# Shaping a minibinder for the ribonuclease P protein component

An arginine stands on a loop of the target, the ribonuclease P protein component, offering a positive charge beside a patch of nonpolar strand residues. Facing it is a minibinder of 70 residues. Every structure and every verdict on binding here is computed, and none is measured.

Target sequence: MQKRHRLGSQKRISQIHRQGQSAANGLLVVRLLPNDLDHNRYCFVVGKRVGKAVVRNKVKRRLRDAVRNADTAPGWDTIFIARRGAGEADFNRLRMATQNLMRRTPLGGPGDVSSQKPAHLDGTA

Starting binder: DEEEEKYHQKMAKIMVKAAKKLMKKQGITPDTPGYYVFDMGNENLVVASVKEDGTIEFEVILLPYDLNYQ

Co-folded model of the target and the binder:
Amino acid sequence: MQKRHRLGSQKRISQIHRQGQSAANGLLVVRLLPNDLDHNRYCFVVGKRVGKAVVRNKVKRRLRDAVRNADTAPGWDTIFIARRGAGEADFNRLRMATQNLMRRTPLGGPGDVSSQKPAHLDGTA
Amino acid sequence: DEEEEKYHQKMAKIMVKAAKKLMKKQGITPDTPGYYVFDMGNENLVVASVKEDGTIEFEVILLPYDLNYQ
Repeated sequence: MQKRHRLGSQKRISQIHRQGQSAANGLLVVRLLPNDLDHNRYCFVVGKRVGKAVVRNKVKRRLRDAVRNADTAPGWDTIFIARRGAGEADFNRLRMATQNLMRRTPLGGPGDVSSQKPAHLDGTA
Repeated sequence: DEEEEKYHQKMAKIMVKAAKKLMKKQGITPDTPGYYVFDMGNENLVVASVKEDGTIEFEVILLPYDLNYQ
């Protein structure tokens, strides 16, 4: 993923965790906040609950690939957090879960009317 | 180590109890399938997964314990 699309600041990452909106599905949680840029930035969190280092690195690489290949609205800082099942999902399942979750957030844009039911979402914060 | 792990397990149980209270206040029941995220402070989260068959599963995510930012 290109350097301009990386979230590097721990201060910004902490702000997103405190103030960002959330969404989740069976494999992932996302937290996101507007950034006032012309592009998106991403951080990927794959913790020990997902598996050993080889599995965690594979999941992280697959998440980056799924995000890089998604159509998105610009202007968001987003943290992707892998849930326990992400280490066991095959590549296609992880890619679809990532892209479907992004479409349920502002990354999907204001005109993206999914035919999915609004699943309770709630990004309760 | 084992003492720290026991402490995190106790914290996780407390967070699940708090999430259950929030679910009741928000009308989330076994009849509302979906994924619900609750912010527990200090970058800790509870995800409640309400399955189509009415079962509810909880995952506690302790982000400071699981740090691996890229």

That arginine is the target's R83. At the start, the binder meets it with a salt bridge from E59, a hydrogen bond from S49 and packing from V47. Binder Y35 lies against target A24, N25 and G26, while binder D39 pairs with target R31. Each round alters the binder, working from the best design so far.

## Round 1

Problem: What happens with Y36N in the binder's first strand and Q70W at its tail?

Solution: Predicted binding stays about the same. Binder Q70 only grazes the target, whereas the broad tryptophan rests against target M1, R6, F44 and R64. Meanwhile, the smaller binder N36 gives up the tyrosine's packing on target H120. Gain and loss may cancel, and neither change is kept.

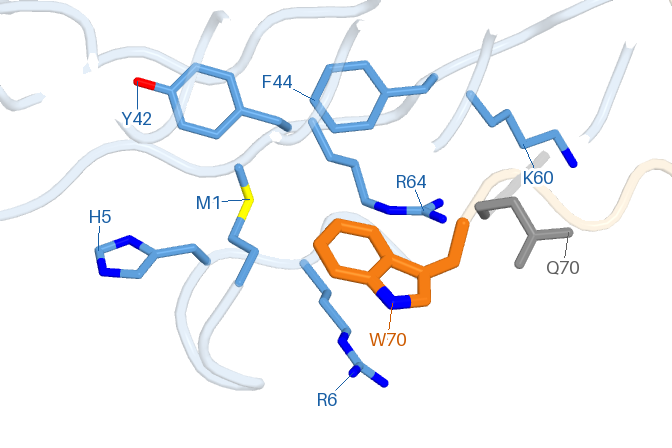
Q70W near target M1, R6, F44 and R64, with the old side chain gray, the new one orange and target residues blue. Dashes in these pictures mark polar contacts in a single prediction; some don't hold up in repeat predictions, and the text doesn't count them.

## Round 2

Problem: How does the binder fare with Y35M in its first strand and E59K in its third?

Solution: Predicted binding is much weaker, and the variant cannot be placed reliably. Lysine puts a positive charge where glutamate paired with target R83, so repulsion is plausible. Methionine also removes the ring that covered target A24 through G26, and either change could be responsible. Both are dropped.

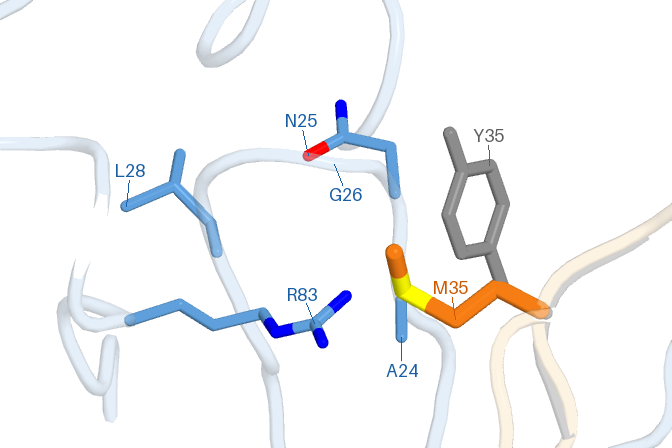
Y35M, laid onto the earlier design's pose, beside target A24, N25, G26 and R83.

## Round 3

Problem: Suppose valine goes into both the third strand and the second helix, as E59V and L63V. What follows?

Solution: The pair makes predicted binding far weaker, with no dependable pose. Valine cannot reproduce binder E59's salt bridge to target R83 or its hydrogen bond to the backbone of target R84. It also has less reach than binder L63, which touches target H17 and I81. Either loss may matter, and the starting design stays.

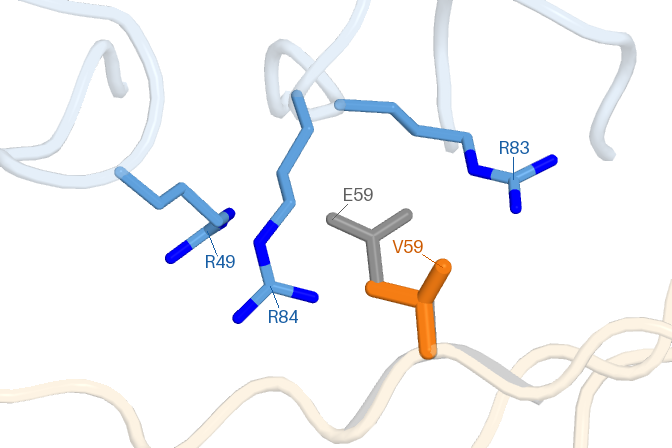
E59V, overlaid on the earlier pose, with target R49, R83 and R84.

## Round 4

Problem: What does Y35R do on its own?

Solution: It leaves predicted binding much weaker, and no convincing complex forms. A flat ring lying on target A24, N25 and G26 becomes a flexible, positive side chain near target R83. Like charges probably sit badly together here, though lost packing could contribute. The change is discarded.

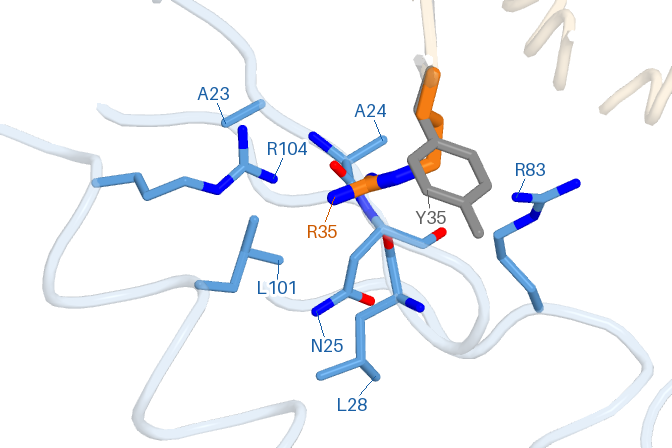
Y35R, superimposed on the earlier pose, among target A24, N25, R83 and R104.

## Round 5

Problem: What comes of exchanging two acidic strand residues through D39S and E59Y?

Solution: Much weaker predicted binding results, and the binder's placement is uncertain. Binder D39 and E59 form salt bridges with target R31 and R83, respectively. Serine and tyrosine can hydrogen bond but carry no charge, so losing those pairings is a likely cause, although their shares cannot be separated. Neither change survives.

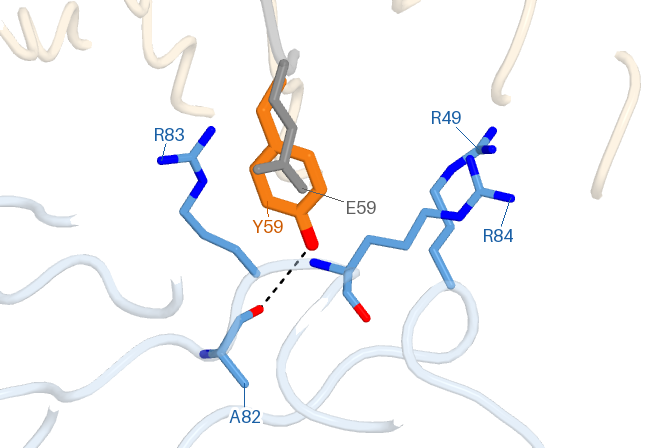
E59Y beside target R49, A82, R83 and R84.

## Round 6

Problem: How does T32S, in a binder loop, affect the design?

Solution: Predicted binding is essentially unchanged. Neither threonine nor serine makes lasting contact with the target, so the missing methyl group apparently matters little. The starting design remains the best design so far.

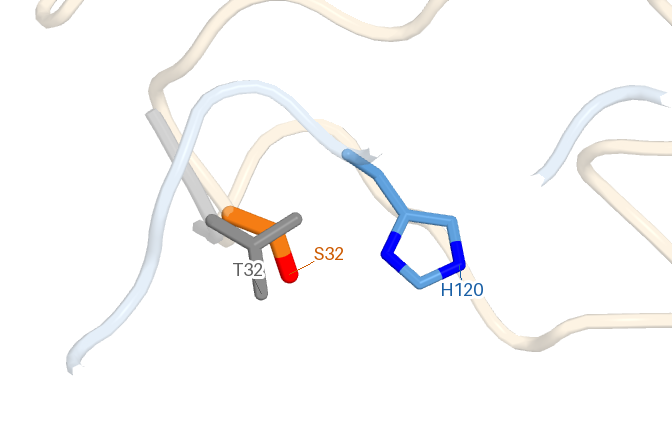
T32S with target H120.

## Round 7

Problem: What about L45F in the second strand, together with Y69D in the second helix?

Solution: Predicted binding holds roughly level. Binder L45 only brushes target V29 and I81, and the larger phenylalanine packs against both. However, the pose shifts and binder I61 leaves target I81, perhaps offsetting that gain. Binder position 69 has no steady partner before or after. The pair is not adopted.

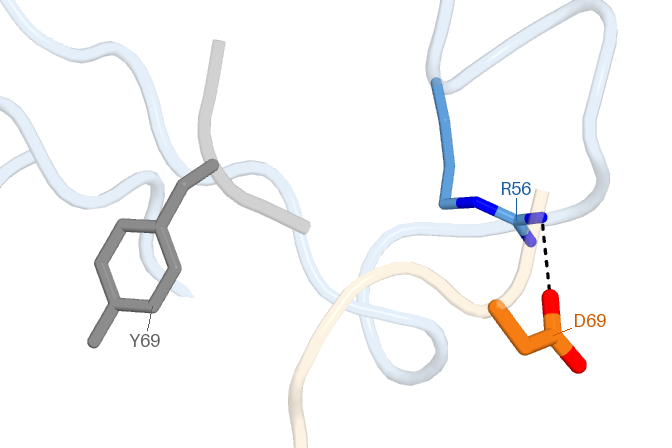
Y69D and target R56, with the old binder laid onto the new pose.

## Round 8

Problem: If L45F is paired with Y35D, what is the result?

Solution: Predicted binding is stronger. Binder D35 still touches target A24 and N25, and trades contact with G26 for a salt bridge to R83. Binder F45 again covers target V29 and I81. As the pose shifts, binder D66 gains a hydrogen bond to the backbone of target R49.

Comparison with round 7 points toward the new charge pair, but Y35D is not tested alone. Both changes enter the best design so far.

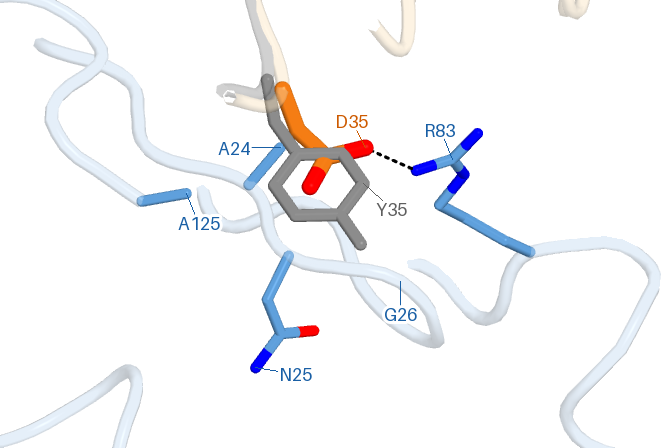
Y35D beside target A24, N25, G26 and R83.

## Round 9

Problem: Where do G34L in the first strand and D66Q in the second helix lead?

Solution: They lead to far weaker predicted binding. Binder D66 nestles against the target's G47 to R49 stretch, hydrogen bonding to its backbone and forming a salt bridge with R49. Neutral glutamine only skims target R49. That loss may explain the result, though binder L34, which finds no steady partner, could also strain a backbone suited to glycine. Both are set aside.

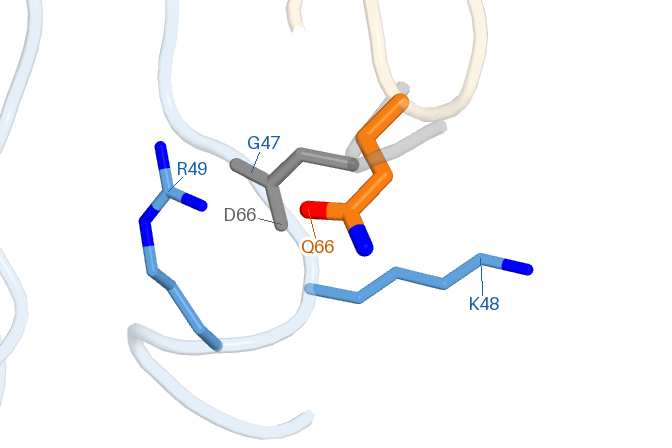
D66Q with target G47, K48 and R49.

## Round 10

Problem: How do D35F in the first strand and L67V in the second helix play out?

Solution: Predicted binding comes out weaker. Binder F35 covers target A24, N25 and G26 much as tyrosine did, but cannot form the salt bridge to R83. Binder V67 retains leucine's contact with target V45, while neighboring binder D66 loses hydrogen bonds to the target backbone. The missing charge is a reasonable suspect, though not an isolated one. The binder keeps D35 and L67.

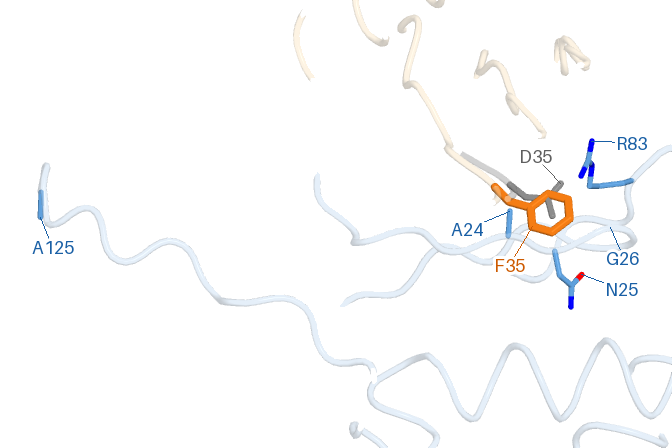
D35F near target A24, N25, G26 and R83.

## Round 11

Problem: What is the effect of G34N combined with D66W?

Solution: This variant has weaker predicted binding. Binder W66 packs against target V45, G47 and I81, but gives up aspartate's hydrogen bonds and salt bridge. Binder N34 makes no stable contact, and the pose moves. Nonpolar bulk may be a poor substitute for those polar links, or replacing the glycine may be costly. Neither change goes forward.

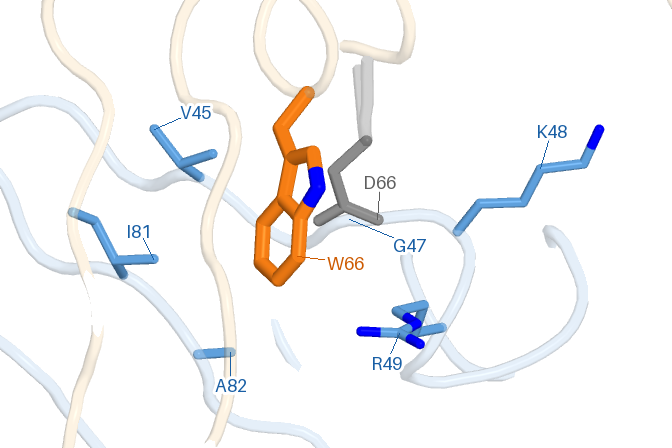
D66W among target V45, G47, K48, R49 and I81.

## Round 12

Problem: Take E43G in a loop and S49T in the second strand. How does the design respond?

Solution: Predicted binding becomes much weaker. Glycine lacks the side chain with which binder E43 hydrogen bonds to target S14 and leans on H17. Binder T49 keeps a hydroxyl yet loses serine's hydrogen bond to target R83, possibly because its branch alters the fit. The pose also shifts, and with the cause unresolved, both changes are dropped.

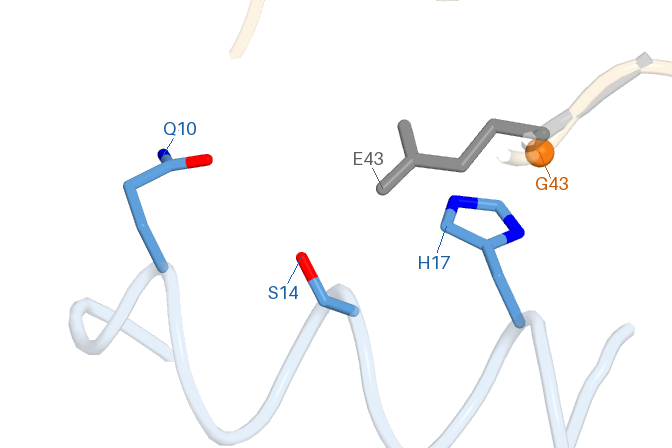
E43G with target Q10, S14 and H17.

## Round 13

Problem: What does the loop change P33N bring?

Solution: It brings far weaker predicted binding and is rejected. Local contacts do not explain this, since proline only grazes target G123 and asparagine only grazes target R104. The binder repositions, however, its F45 leaving target V29 and its D66 losing hydrogen bonds to the target backbone. Proline's rigidity may help hold the binder in shape.

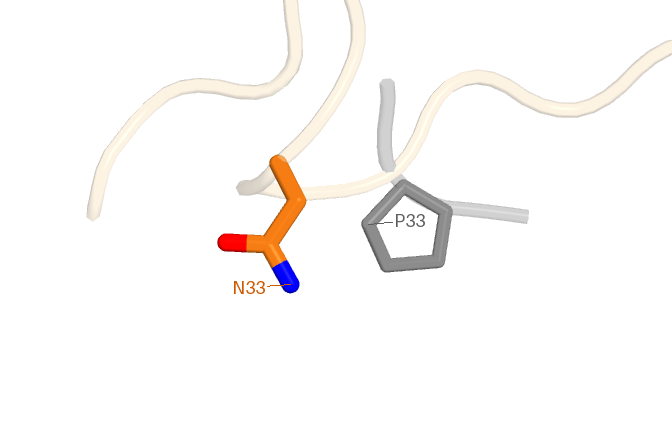
P33N, with the old binder laid onto the new pose and no target residue close enough to draw.

## Round 14

Problem: How does L62Y, in the third strand, turn out?

Solution: Stronger predicted binding makes this the best design so far. Neither side chain steadily touches the target, so the effect is presumably indirect. Elsewhere, binder E43, F45 and I61 gain packing on target S14, H17 and I81, respectively. That may outweigh binder V37 slipping from target S22 and binder D66 losing hydrogen bonds to the target backbone.

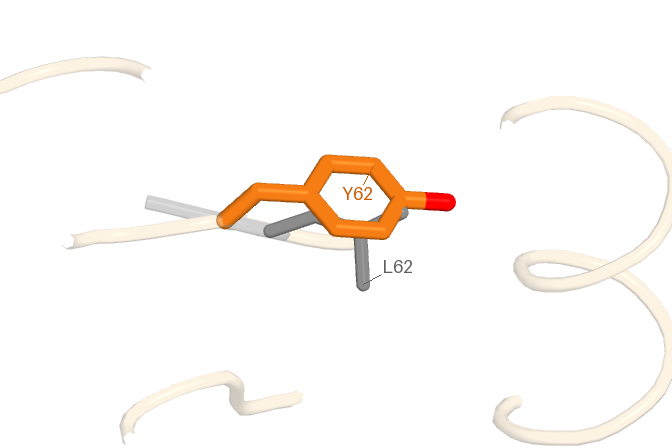
L62Y, with no target residue near enough to show.

## Round 15

Problem: What happens when V37I in the first strand joins E43M in a loop?

Solution: Together they make predicted binding stronger. Binder V37 only just reaches the target, whereas isoleucine, one carbon larger, settles against target S22, A23 and A24. Binder M43 loses glutamate's hydrogen bond to target S14 but still packs against S14 and H17. Better nonpolar fit is a plausible reason, although neither change earns the credit alone. Both are carried forward.

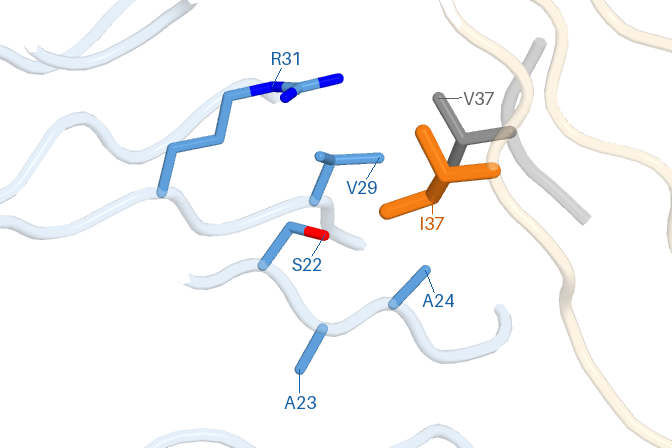
V37I beside target S22, A23, A24, V29 and R31.

## Round 16

Problem: What difference, if any, does the loop change T32N make?

Solution: Predicted binding barely moves. Like threonine and serine, asparagine finds no lasting target partner here, suggesting a position that tolerates small polar residues. The binder retains T32.

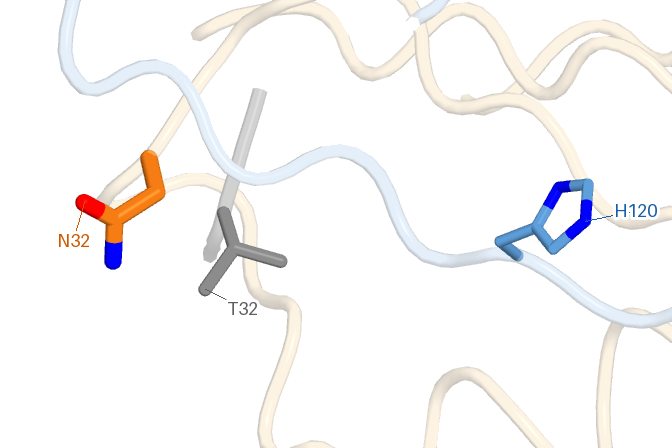
T32N with target H120.

## The resulting design

The overall best is the design from round 15, carrying Y35D, V37I, E43M, L45F and L62Y. Its predicted binding is far stronger than the starting design's, and its interface is modelled with confidence.

Final binder: DEEEEKYHQKMAKIMVKAAKKLMKKQGITPDTPGDYIFDMGNMNFVVASVKEDGTIEFEVIYLPYDLNYQ

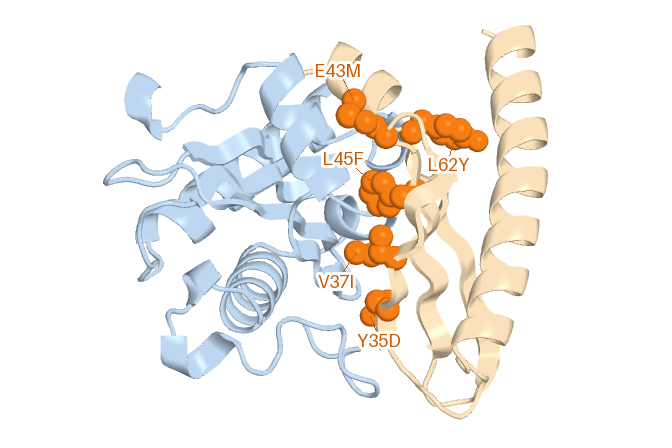
The whole final complex, with the target pale blue, the binder pale orange and side chains that differ from the start as orange spheres.

## What does this target want from a binder?

The predictions favor acidic side chains facing the target's arginines: binder D35 and E59 at R83, and binder D39 at R31. The binder's small S49 hydroxyl and nonpolar V47 complete the setting around target R83.

Beside these charges, they favor nonpolar packing. Binder I37 lies along target S22 to A24, binder F45, I61 and L63 gather around target I81, and binder M43 supplies a long side chain against target S14 and H17. Aspartate is the best-supported choice at binder position 66, by target G47, although its hydrogen bonds vary between designs and its replacements always accompany a change at binder G34. Away from the main contacts, the predictions prefer binder P33 and Y62.

They argue most directly against arginine at binder position 35 and asparagine at 33. Paired changes also caution against removing the binder's acids at 35, 39, 59 and 66, replacing its G34, or combining glycine at 43 with threonine at 49.